# Side-chain swaps in a nanobody against a Dyella response regulator

The target is a response regulator transcription factor from Dyella.

Target sequence: MATATQTIRVSFLDDHALVRLGLSRFVEQQPDLVIAGSYGASAEALTGLATSPTDVLVLDYALAPGDLSGSELILALKKKYPALNIIVLTASIDEMHMSACLEAGAAGVAHKKLPLPELMNAIRTIHGGQRFIDFQLSQP

Starting nanobody, numbered sequentially along the chain: EVQLQASGGGLVQAGGSLRLSCAASRSLSDFFSLGWYRQAPGKQRELVASIIDGDILLYPDSVKGRFAISRDNAENTVYLQMNSLKPEDTAVYYCNTRDYRGNDFWGQGTQVTVSS

Modelled complex:
């Protein structure tokens, strides 16, 4: 009997190293997920994704001041990596920013406080070809 | 530390063309992104065109096919060619650059007015 192993390659872009460390440790506990890259700035991610193929990028909406971020960054990432699925983490419940992310090509948007097990399931959902929208962001 | 000098704005009739220039005080190869943004009265500043990481060109649908961003590395100058101009293109146009360290820099605006 042949066994096929499928893993989802996950990368992070967040300017806070402790956040990336915590996400990495939790992903490493998931047998179906593997870490492909961990980036602190938009330029690092744009170049790094070329050499570390990624299925799902977990992207912090707010990067360091002056960095490329938000919908412009999502557009750039999707233009360079059309197959990349992006889930955006945000502290904002602003529906206009959520809509801008989705229009730019994000596959999902979630609050930064989404419990980590639910974030892992969101990654799986997006990899499977469906969108993920955190109900807290979409509800008044 | 980085100075950007935008020029080339003016009054033009609808359907006309205009070319904006942005001269940088440093080599363009120092910048992760080069871009043009605009702001009409009462509106938020919006992207018009950008070059990211040397070769990613972004245009919003409102200008795609009419505007073209380009650069001259020898002259440290970024250009915006604007064709088929419409009254809704009336705005102050700003150039912006970002370096690879996350710092951004803005030029002074240049006014573009498109009459019907």
């Amino acid at each position: 009997m042949a066994t096929a192993t499928q893993t989802i390659r996950v990368s992070f872009l967040d300017d806070h190293a402790l956040v990336r460390l915590g996400l990495s440790r939790f992903v490493e506990q998931q047998p179906d997920l593997v870490i492909a890259g961990s980036y602190g700035a938009s330029a690092e991610a744009l170049t790094g994704l070329a050499t570390s193929p990624t299925d799902v990028l977990v992207l912090d909406y707010a990067l360091a001041p002056g960095d490329l971020s938000g919908s412009e960054l999502i557009l750039a990432l999707k233009k360079k990596y059309p197959a990349l699925n992006i889930i955006v983490l945000t502290a904002s419940i602003d529906e206009m920013h959520m809509s801008a992310c989705l229009e730019a090509g994000a596959a999902g948007v979630a609050h930064k406080k989404l419990p980590l097990p639910e974030l892992m399931n969101a990654i799986r959902t997006i990899h499977g070809g469906q969108r993920f929208i955190d109900f807290q962001l979409s509800q008044p | 530390e980085v100075q950007l000098q935008a020029s080339g704005g003016g009054l033009v009739q609808a359907g006309g063309s205009l070319r904006l220039s942005c001269a940088a005080s440093r080599s363009l190869s120092d910048f992760f992104s080069l871009g043009w943004y605009r702001q009409a009265p009462g509106k938020q500043r919006e992207l018009v065109a950008s070059i990211i990481d040397g070769d990613i060109l972004l245009y919003p649908d409102s200008v795609k096919g009419r505007f073209a961003i380009s650069r001259d590395n020898a002259e440290n100058t970024v250009y915006l060619q604007m064709n088929s101009l419409k009254p809704e293109d009336t705005a102050v146009y700003y150039c912006n650059t970002r370096d690879y360290r996350g710092n951004d820099f803005w030029g002074q605006g240049t006014q573009v007015t498109v009459s019907s």

All structures and binding effects described here come from computation, and none has been measured.

## I56V/R98K

In the binder's CDR2, I56 lies against target A76, K79 and K80. In CDR3, R98 hydrogen-bonds to the backbone of target G66 and rests on L68. The I56V/R98K mutant is expected to bind more weakly than the starting design, which remains the working design.

K98 keeps both contacts and adds target D67, but the shorter V56 loses A76. Binder Y37 gains packing against target E72, while binder Y100 leaves target A43. Either valine's shorter reach or the loss of arginine's flat guanidinium group could be responsible.

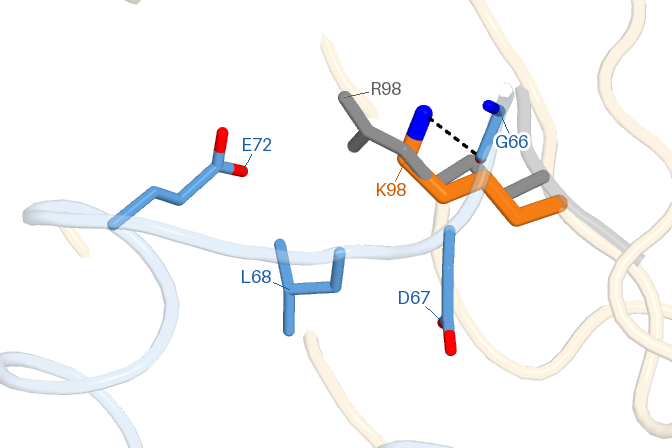
R98K beside target G66, D67, L68 and E72, with the old side chain gray, the new one orange and target residues blue. In every panel, a dashed line is a polar contact in that particular model; the text counts only contacts that most of the models share.

## D53E/R98M

Binder D53, in CDR2, forms a salt bridge with target K80, and R98 holds the target's G66 loop. With D53E/R98M in place, the binder is predicted to underperform the working design by a wide margin.

No reliable bound structure emerges. Glutamate preserves the charge at 53, whereas methionine cannot donate arginine's hydrogen bond, so R98M is the likelier culprit.

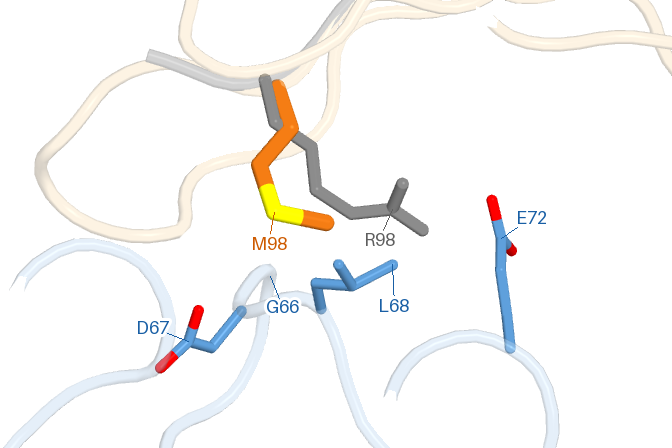
R98M overlaid on the earlier design's pose, near target G66, D67, L68 and E72.

## F32S/L58I/R98I

The binder's CDR1 residue F32 nestles among target S42, A43, L46 and L68. L58, in CDR2, covers target L75 and A76, and R98 bonds to target G66. F32S/L58I/R98I renders the binder far less potent in predicted binding.

The model cannot place this mutant with confidence. Losing both an aromatic ring and a hydrogen-bond donor plausibly explains that, and leaves the effect of L58I unknown.

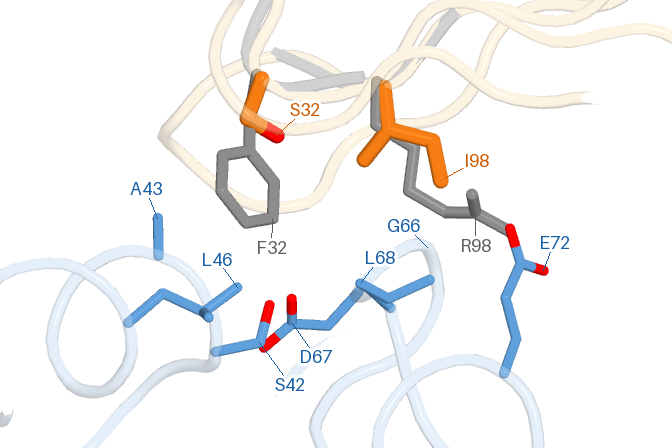
F32S and R98I overlaid on the earlier pose, with target S42, A43, L46, G66, D67, L68 and E72.

## D53E/D104N

Binder D53 pairs with target K80, while D104 in CDR3 sits against target G66. For the D53E/D104N mutant, the computed strength of binding grows, and it becomes the working design.

E53 keeps the salt bridge, leans against K80 and reaches a new hydrogen bond with target T47. N104 still touches G66, although binder I56 loses target A76 and binder Y100 loses A43. Glutamate's extra length may help, as may removing a negative charge near the loop that carries target D67. The pair does not separate these effects.

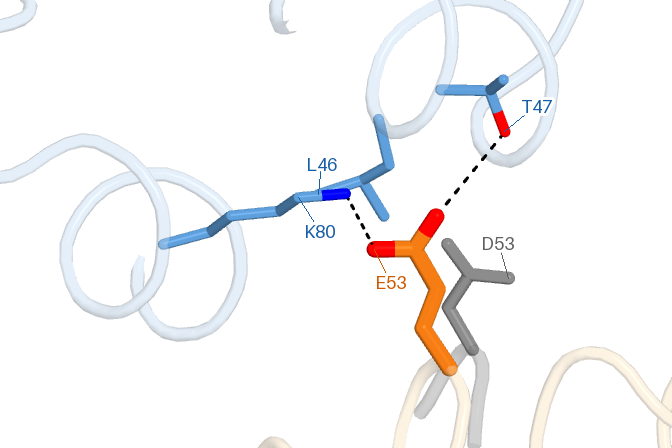
D53E with target L46, T47 and K80.

## L58I

Binder L58 rests on L75 and A76 in a target helix. The predicted affinity of the L58I mutant is higher than that of the working design, so the swap is carried forward.

I58 retains both contacts and adds target K79, and binder I56 regains A76. Because this swap stands alone, the gain belongs to it. Isoleucine branches closer to the backbone than leucine, a shape that may seat better against this helix.

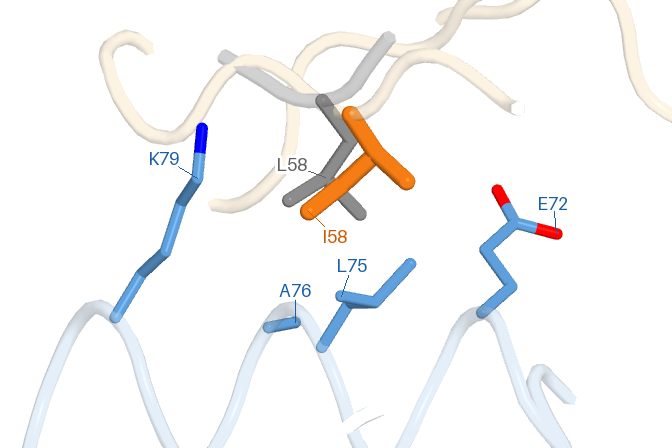
L58I with target E72, L75, A76 and K79.

## E53T/R98Y

Binder E53 makes the salt bridge to target K80. R98 bonds to target G66 and now lies along both D67 and L68. In the model, E53T/R98Y looks like a much worse binder than the working design.

Its placement is too uncertain to read contacts from. Threonine is short and neutral, and tyrosine is rigid and uncharged, so two polar anchors are probably disturbed together.

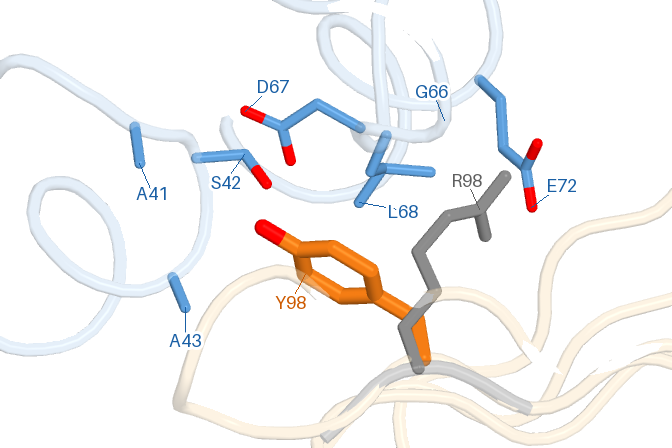
R98Y overlaid on the earlier pose, among target A41, S42, A43, G66, D67, L68 and E72.

## F32D/R98W

Binder F32 and R98 both touch target L68, with F32 also covering S42, A43 and L46. The F32D/R98W mutant is expected to show much weaker binding than the working design.

No dependable complex is predicted. Aspartate would bring a charge onto a largely nonpolar patch, and tryptophan may be too bulky to follow the G66 loop as arginine does.

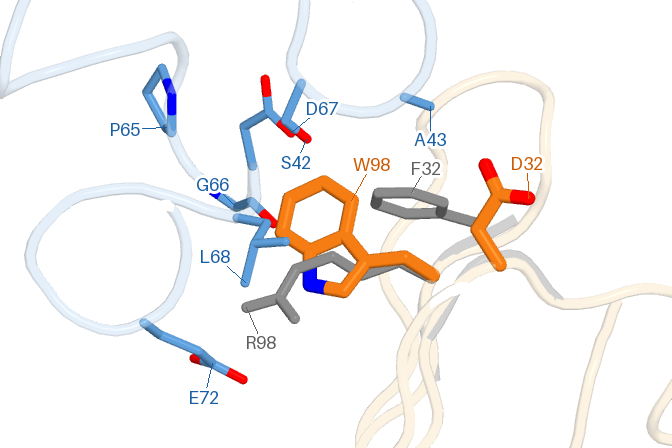
F32D and R98W overlaid on the earlier pose, with target S42, A43, P65, G66, D67, L68 and E72.

## F32L/L57P/R98A

Binder F32 covers the patch around target L46, and R98 grips the G66 loop. L57, in CDR2, hydrogen-bonds through its backbone to target K79. With F32L/L57P/R98A in place, the binder is predicted to fall far short of the working design.

The model settles on no trustworthy arrangement. Each swap is suspect: leucine offers less surface, proline restricts a backbone used for binding, and alanine removes nearly all of arginine's side chain.

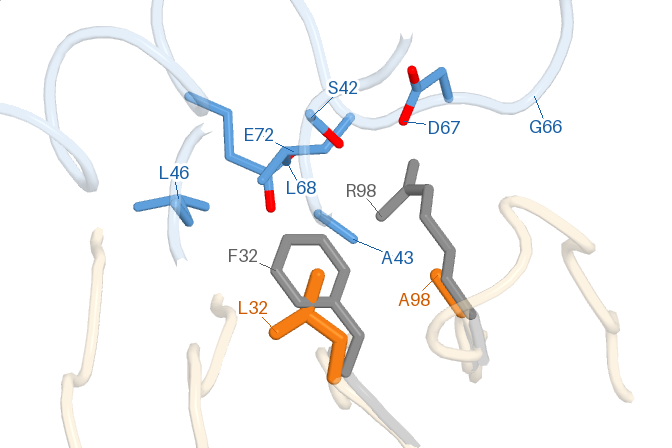
F32L and R98A overlaid on the earlier pose, with target S42, A43, L46, G66, D67, L68 and E72.

## F32Y

Binder F32 contacts target S42, A43, L46 and L68, and tyrosine adds only a hydroxyl to its ring. F32Y renders the binder less potent in predicted binding, so phenylalanine stays.

Y32 hydrogen-bonds to target S42 and D67 and keeps A43 and L46, but it loses L68, and binder I56 slips off target A76. The new bonds apparently do not repay the lost packing. A hydroxyl must give up water to enter an interface, so its hydrogen bonds are not automatically a gain.

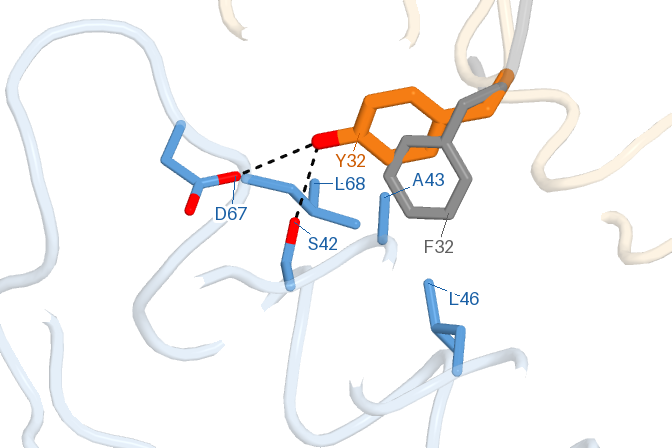
F32Y with target S42, A43, L46, D67 and L68.

## F32L/I58L

Binder F32 fills the patch between target A43 and L68, while I58 meets target L75, A76 and K79. For the F32L/I58L mutant, the computed strength of binding shrinks sharply.

L32 retains only A43. L58 keeps the isoleucine's partners and adds target E72, but binder I56 loses A76. The underfilled patch at 32 probably compounds the reversal of the earlier gain at 58.

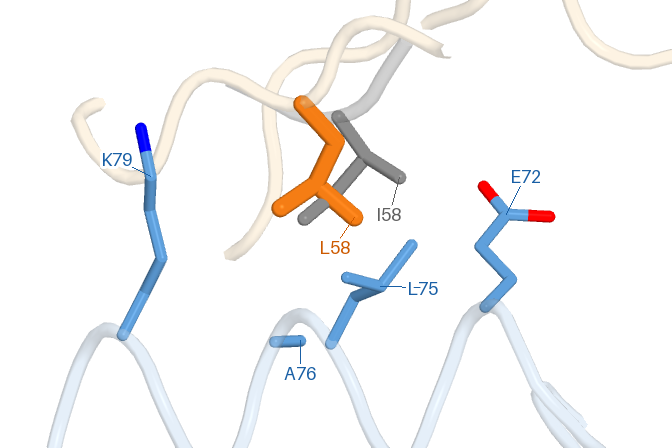
I58L with target E72, L75, A76 and K79.

## F32R/L57F

Binder F32 lies against target L46 and its neighbors, and the backbone of L57 bonds to target K79. Predicted affinity for the F32R/L57F mutant is far lower than for the working design.

There is no credible bound structure to inspect. A charged arginine seems ill suited to the leucines around position 32, though the bulkier F57 could also disturb CDR2.

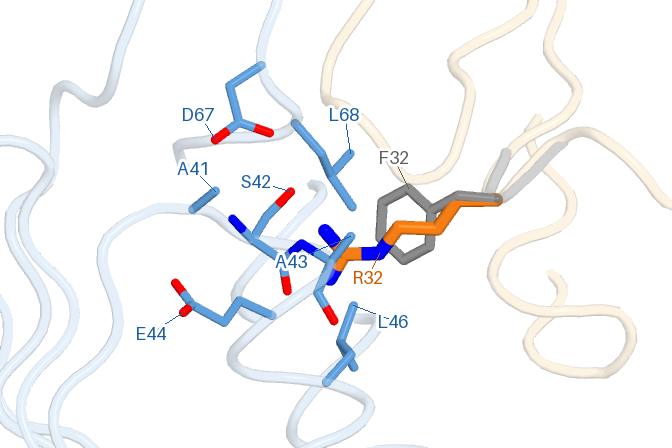
F32R overlaid on the earlier pose, with target A41, S42, A43, E44, L46, D67 and L68.

## I52V/I58V/N104Q

In the binder's CDR2, I52 touches target L68 and A76, and I58 touches L75, A76 and K79. Binder N104 rests on target G66. In the model, I52V/I58V/N104Q looks like a better binder, and it takes over as the working design.

V52 and Q104 keep their predecessors' partners, while V58 gives up K79. These contacts do not explain the gain, and no single swap can claim it. Valine does preserve isoleucine's branching near the backbone, which may matter more at 58 than reaching K79.

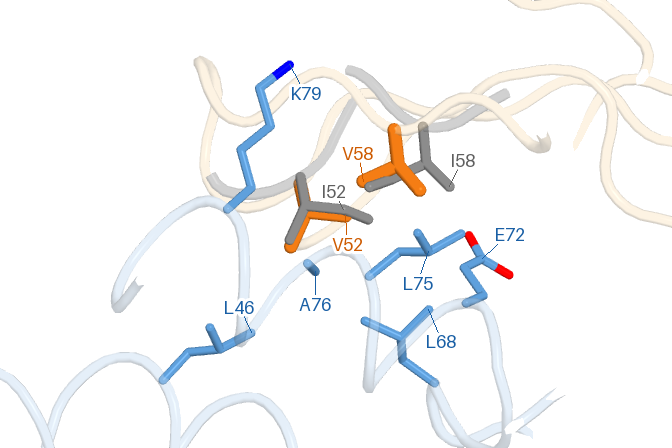
I52V and I58V with target L46, L68, E72, L75, A76 and K79.

## E53M/I56W

Binder E53 links target T47 and K80, and I56 lies along A76, K79 and K80. The E53M/I56W mutant is expected to bind far more weakly than the working design.

The prediction yields no convincing complex. Methionine cannot form the salt bridge, and tryptophan may crowd the helix that isoleucine fits against.

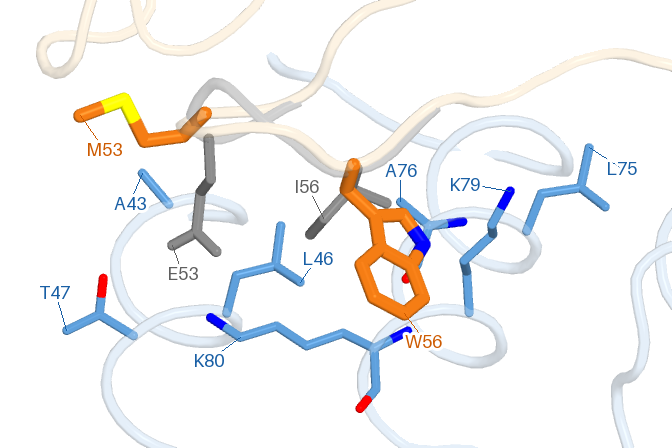
E53M and I56W overlaid on the earlier pose, with target A43, L46, T47, L75, A76, K79 and K80.

## S50E

In the working design, the binder's CDR2 residue S50 hydrogen-bonds to target E72. With S50E in place, the binder is predicted to underperform badly.

This swap alone leaves the binder without a reliable placement. Glutamate probably fails in both size and charge, pushing a longer, negative side chain toward the equally negative E72.

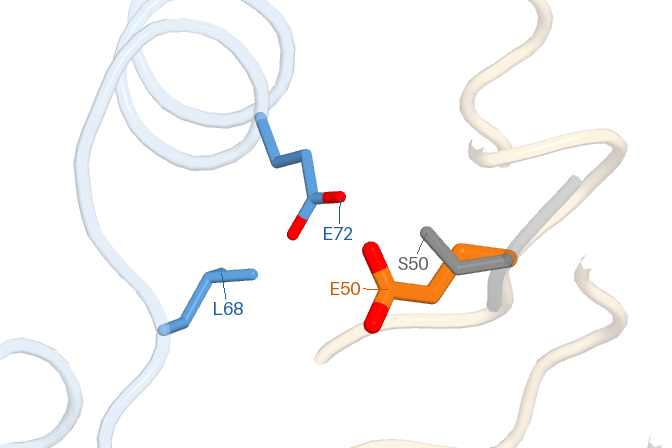
S50E with target L68 and E72.

## E53D/V58I/R101E

Binder E53 engages target T47 and K80, V58 covers L75 and A76, and R101 in CDR3 has no lasting target contact. E53D/V58I/R101E renders the binder less potent in predicted binding than the working design.

D53 keeps the salt bridge but loses T47, I58 regains K79, and E101 makes no lasting contact either. The lost hydrogen bond fits a preference for glutamate at 53, although the other swaps may contribute.

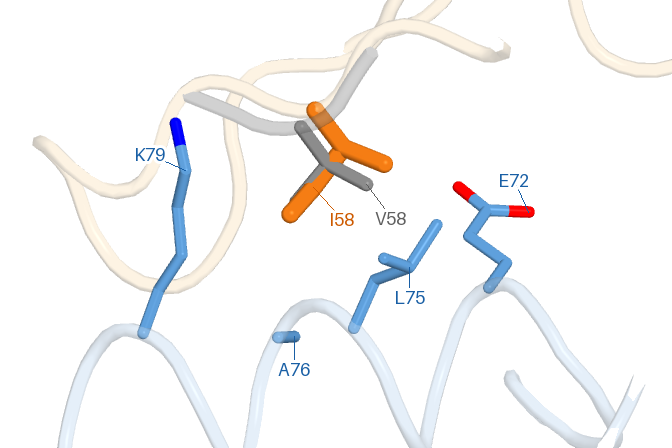
V58I with target E72, L75, A76 and K79.

## V52T/L57F/R98G

Binder V52 meets target L68 and A76, L57 bonds through its backbone to K79, and R98 holds the G66 loop. For the V52T/L57F/R98G mutant, the computed strength of binding drops steeply.

How it would sit on the target is unresolved. Glycine removes the side chain at 98 and threonine brings a hydroxyl to a nonpolar contact, so both are plausible causes. The role of F57 remains unclear.

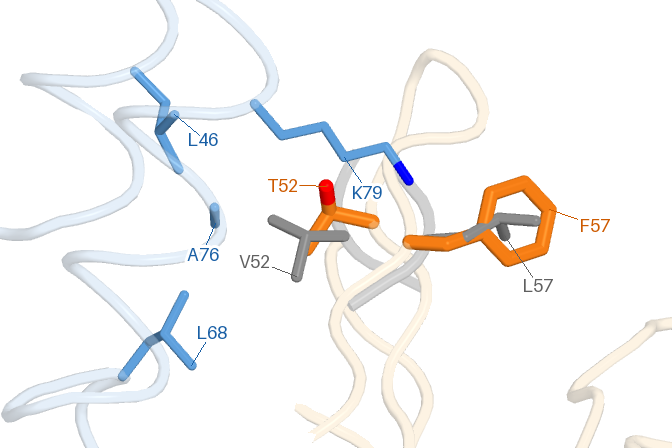
V52T and L57F overlaid on the earlier pose, with target L46, L68, A76 and K79.

## F32L/G102D

Binder F32 spans target S42, A43, L46 and L68, while G102 in CDR3 only grazes target P65 and G66. The predicted affinity of F32L/G102D is lower than that of the working design.

L32 again touches only A43, and D102 lands near the like-charged target D67. Binder R98 loses its bond to G66 and binder Y37 its packing against E72, though binder Y100 regains A43. Poorer filling and charge repulsion probably both count.

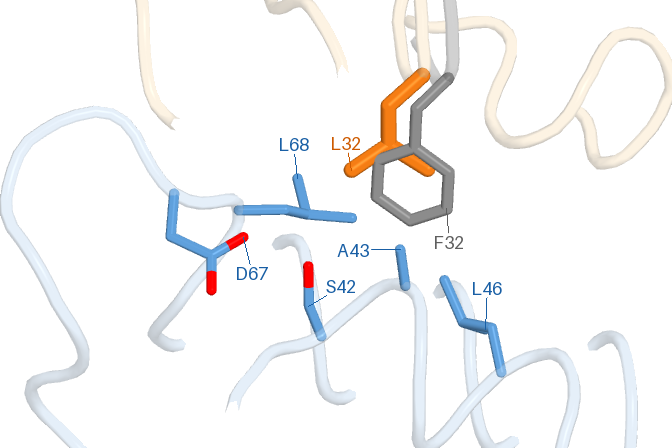
F32L with target S42, A43, L46, D67 and L68.

## Y59A

The binder's CDR2 residue Y59 just brushes target L75. In the model, Y59A looks like a worse binder than the working design and is set aside.

A59 has no lasting target contact, and changes spread elsewhere. Binder F32 loses S42, S50 loses its bond to E72, and E53 trades its K80 salt bridge for packing and a backbone hydrogen bond. Binder V52 gains L46. Tyrosine may therefore support the shape of CDR2 despite hardly meeting the target.

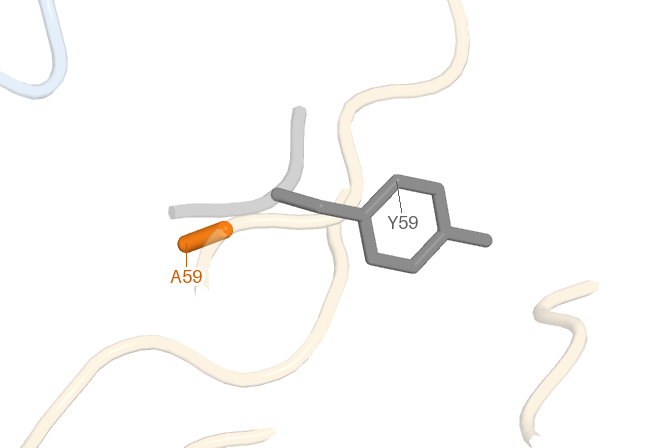
Y59A, with no target residue close enough to be drawn.

## What this target wants from a binder

The best design carries I52V/D53E/L58V/D104Q relative to the start. It is predicted to bind far better than the starting nanobody, with a confidently modelled interface.

Final sequence: EVQLQASGGGLVQAGGSLRLSCAASRSLSDFFSLGWYRQAPGKQRELVASIVEGDILVYPDSVKGRFAISRDNAENTVYLQMNSLKPEDTAVYYCNTRDYRGNQFWGQGTQVTVSS

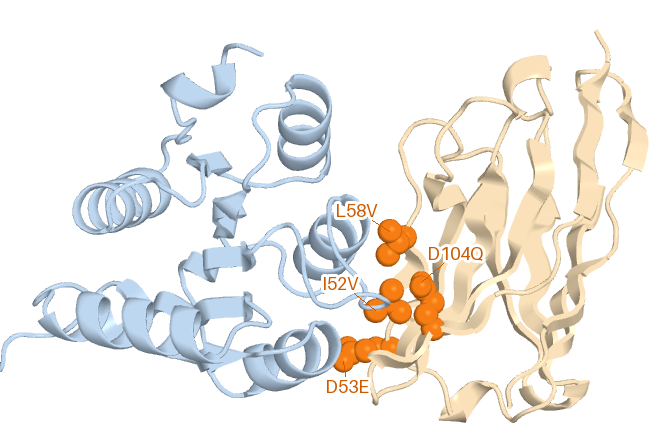
The whole final complex, with the target pale blue, the binder pale orange and side chains that differ from the start as orange spheres.

The predictions favor phenylalanine at binder position 32, covering target S42, A43, L46 and L68. Even tyrosine is predicted to weaken binding. They also favor arginine at 98, bonded to the G66 backbone: every mutant lacking it fares worse, although each carries other swaps too.

Along the target helix holding L75 and A76, the predictions favor compact, branched, nonpolar side chains: V52, I56 and V58, with the backbone of L57 bonded to target K79. Isoleucine beats leucine at 58 in isolation, while the valines succeed as part of a group. Glutamate at 53 can reach both target T47 and K80, and neutral glutamine at 104 sits beside G66. Target E72 is met by the binder's small S50 and by framework Y37 and L47, and binder Y59 appears worth keeping as support.

The predictions discourage acidic side chains facing target E72 or D67, and small or charged replacements for F32. Mutants that remove the negative charge at 53, or put tryptophan at 56 or proline or phenylalanine at 57, also fare poorly, though these swaps appear only in combinations.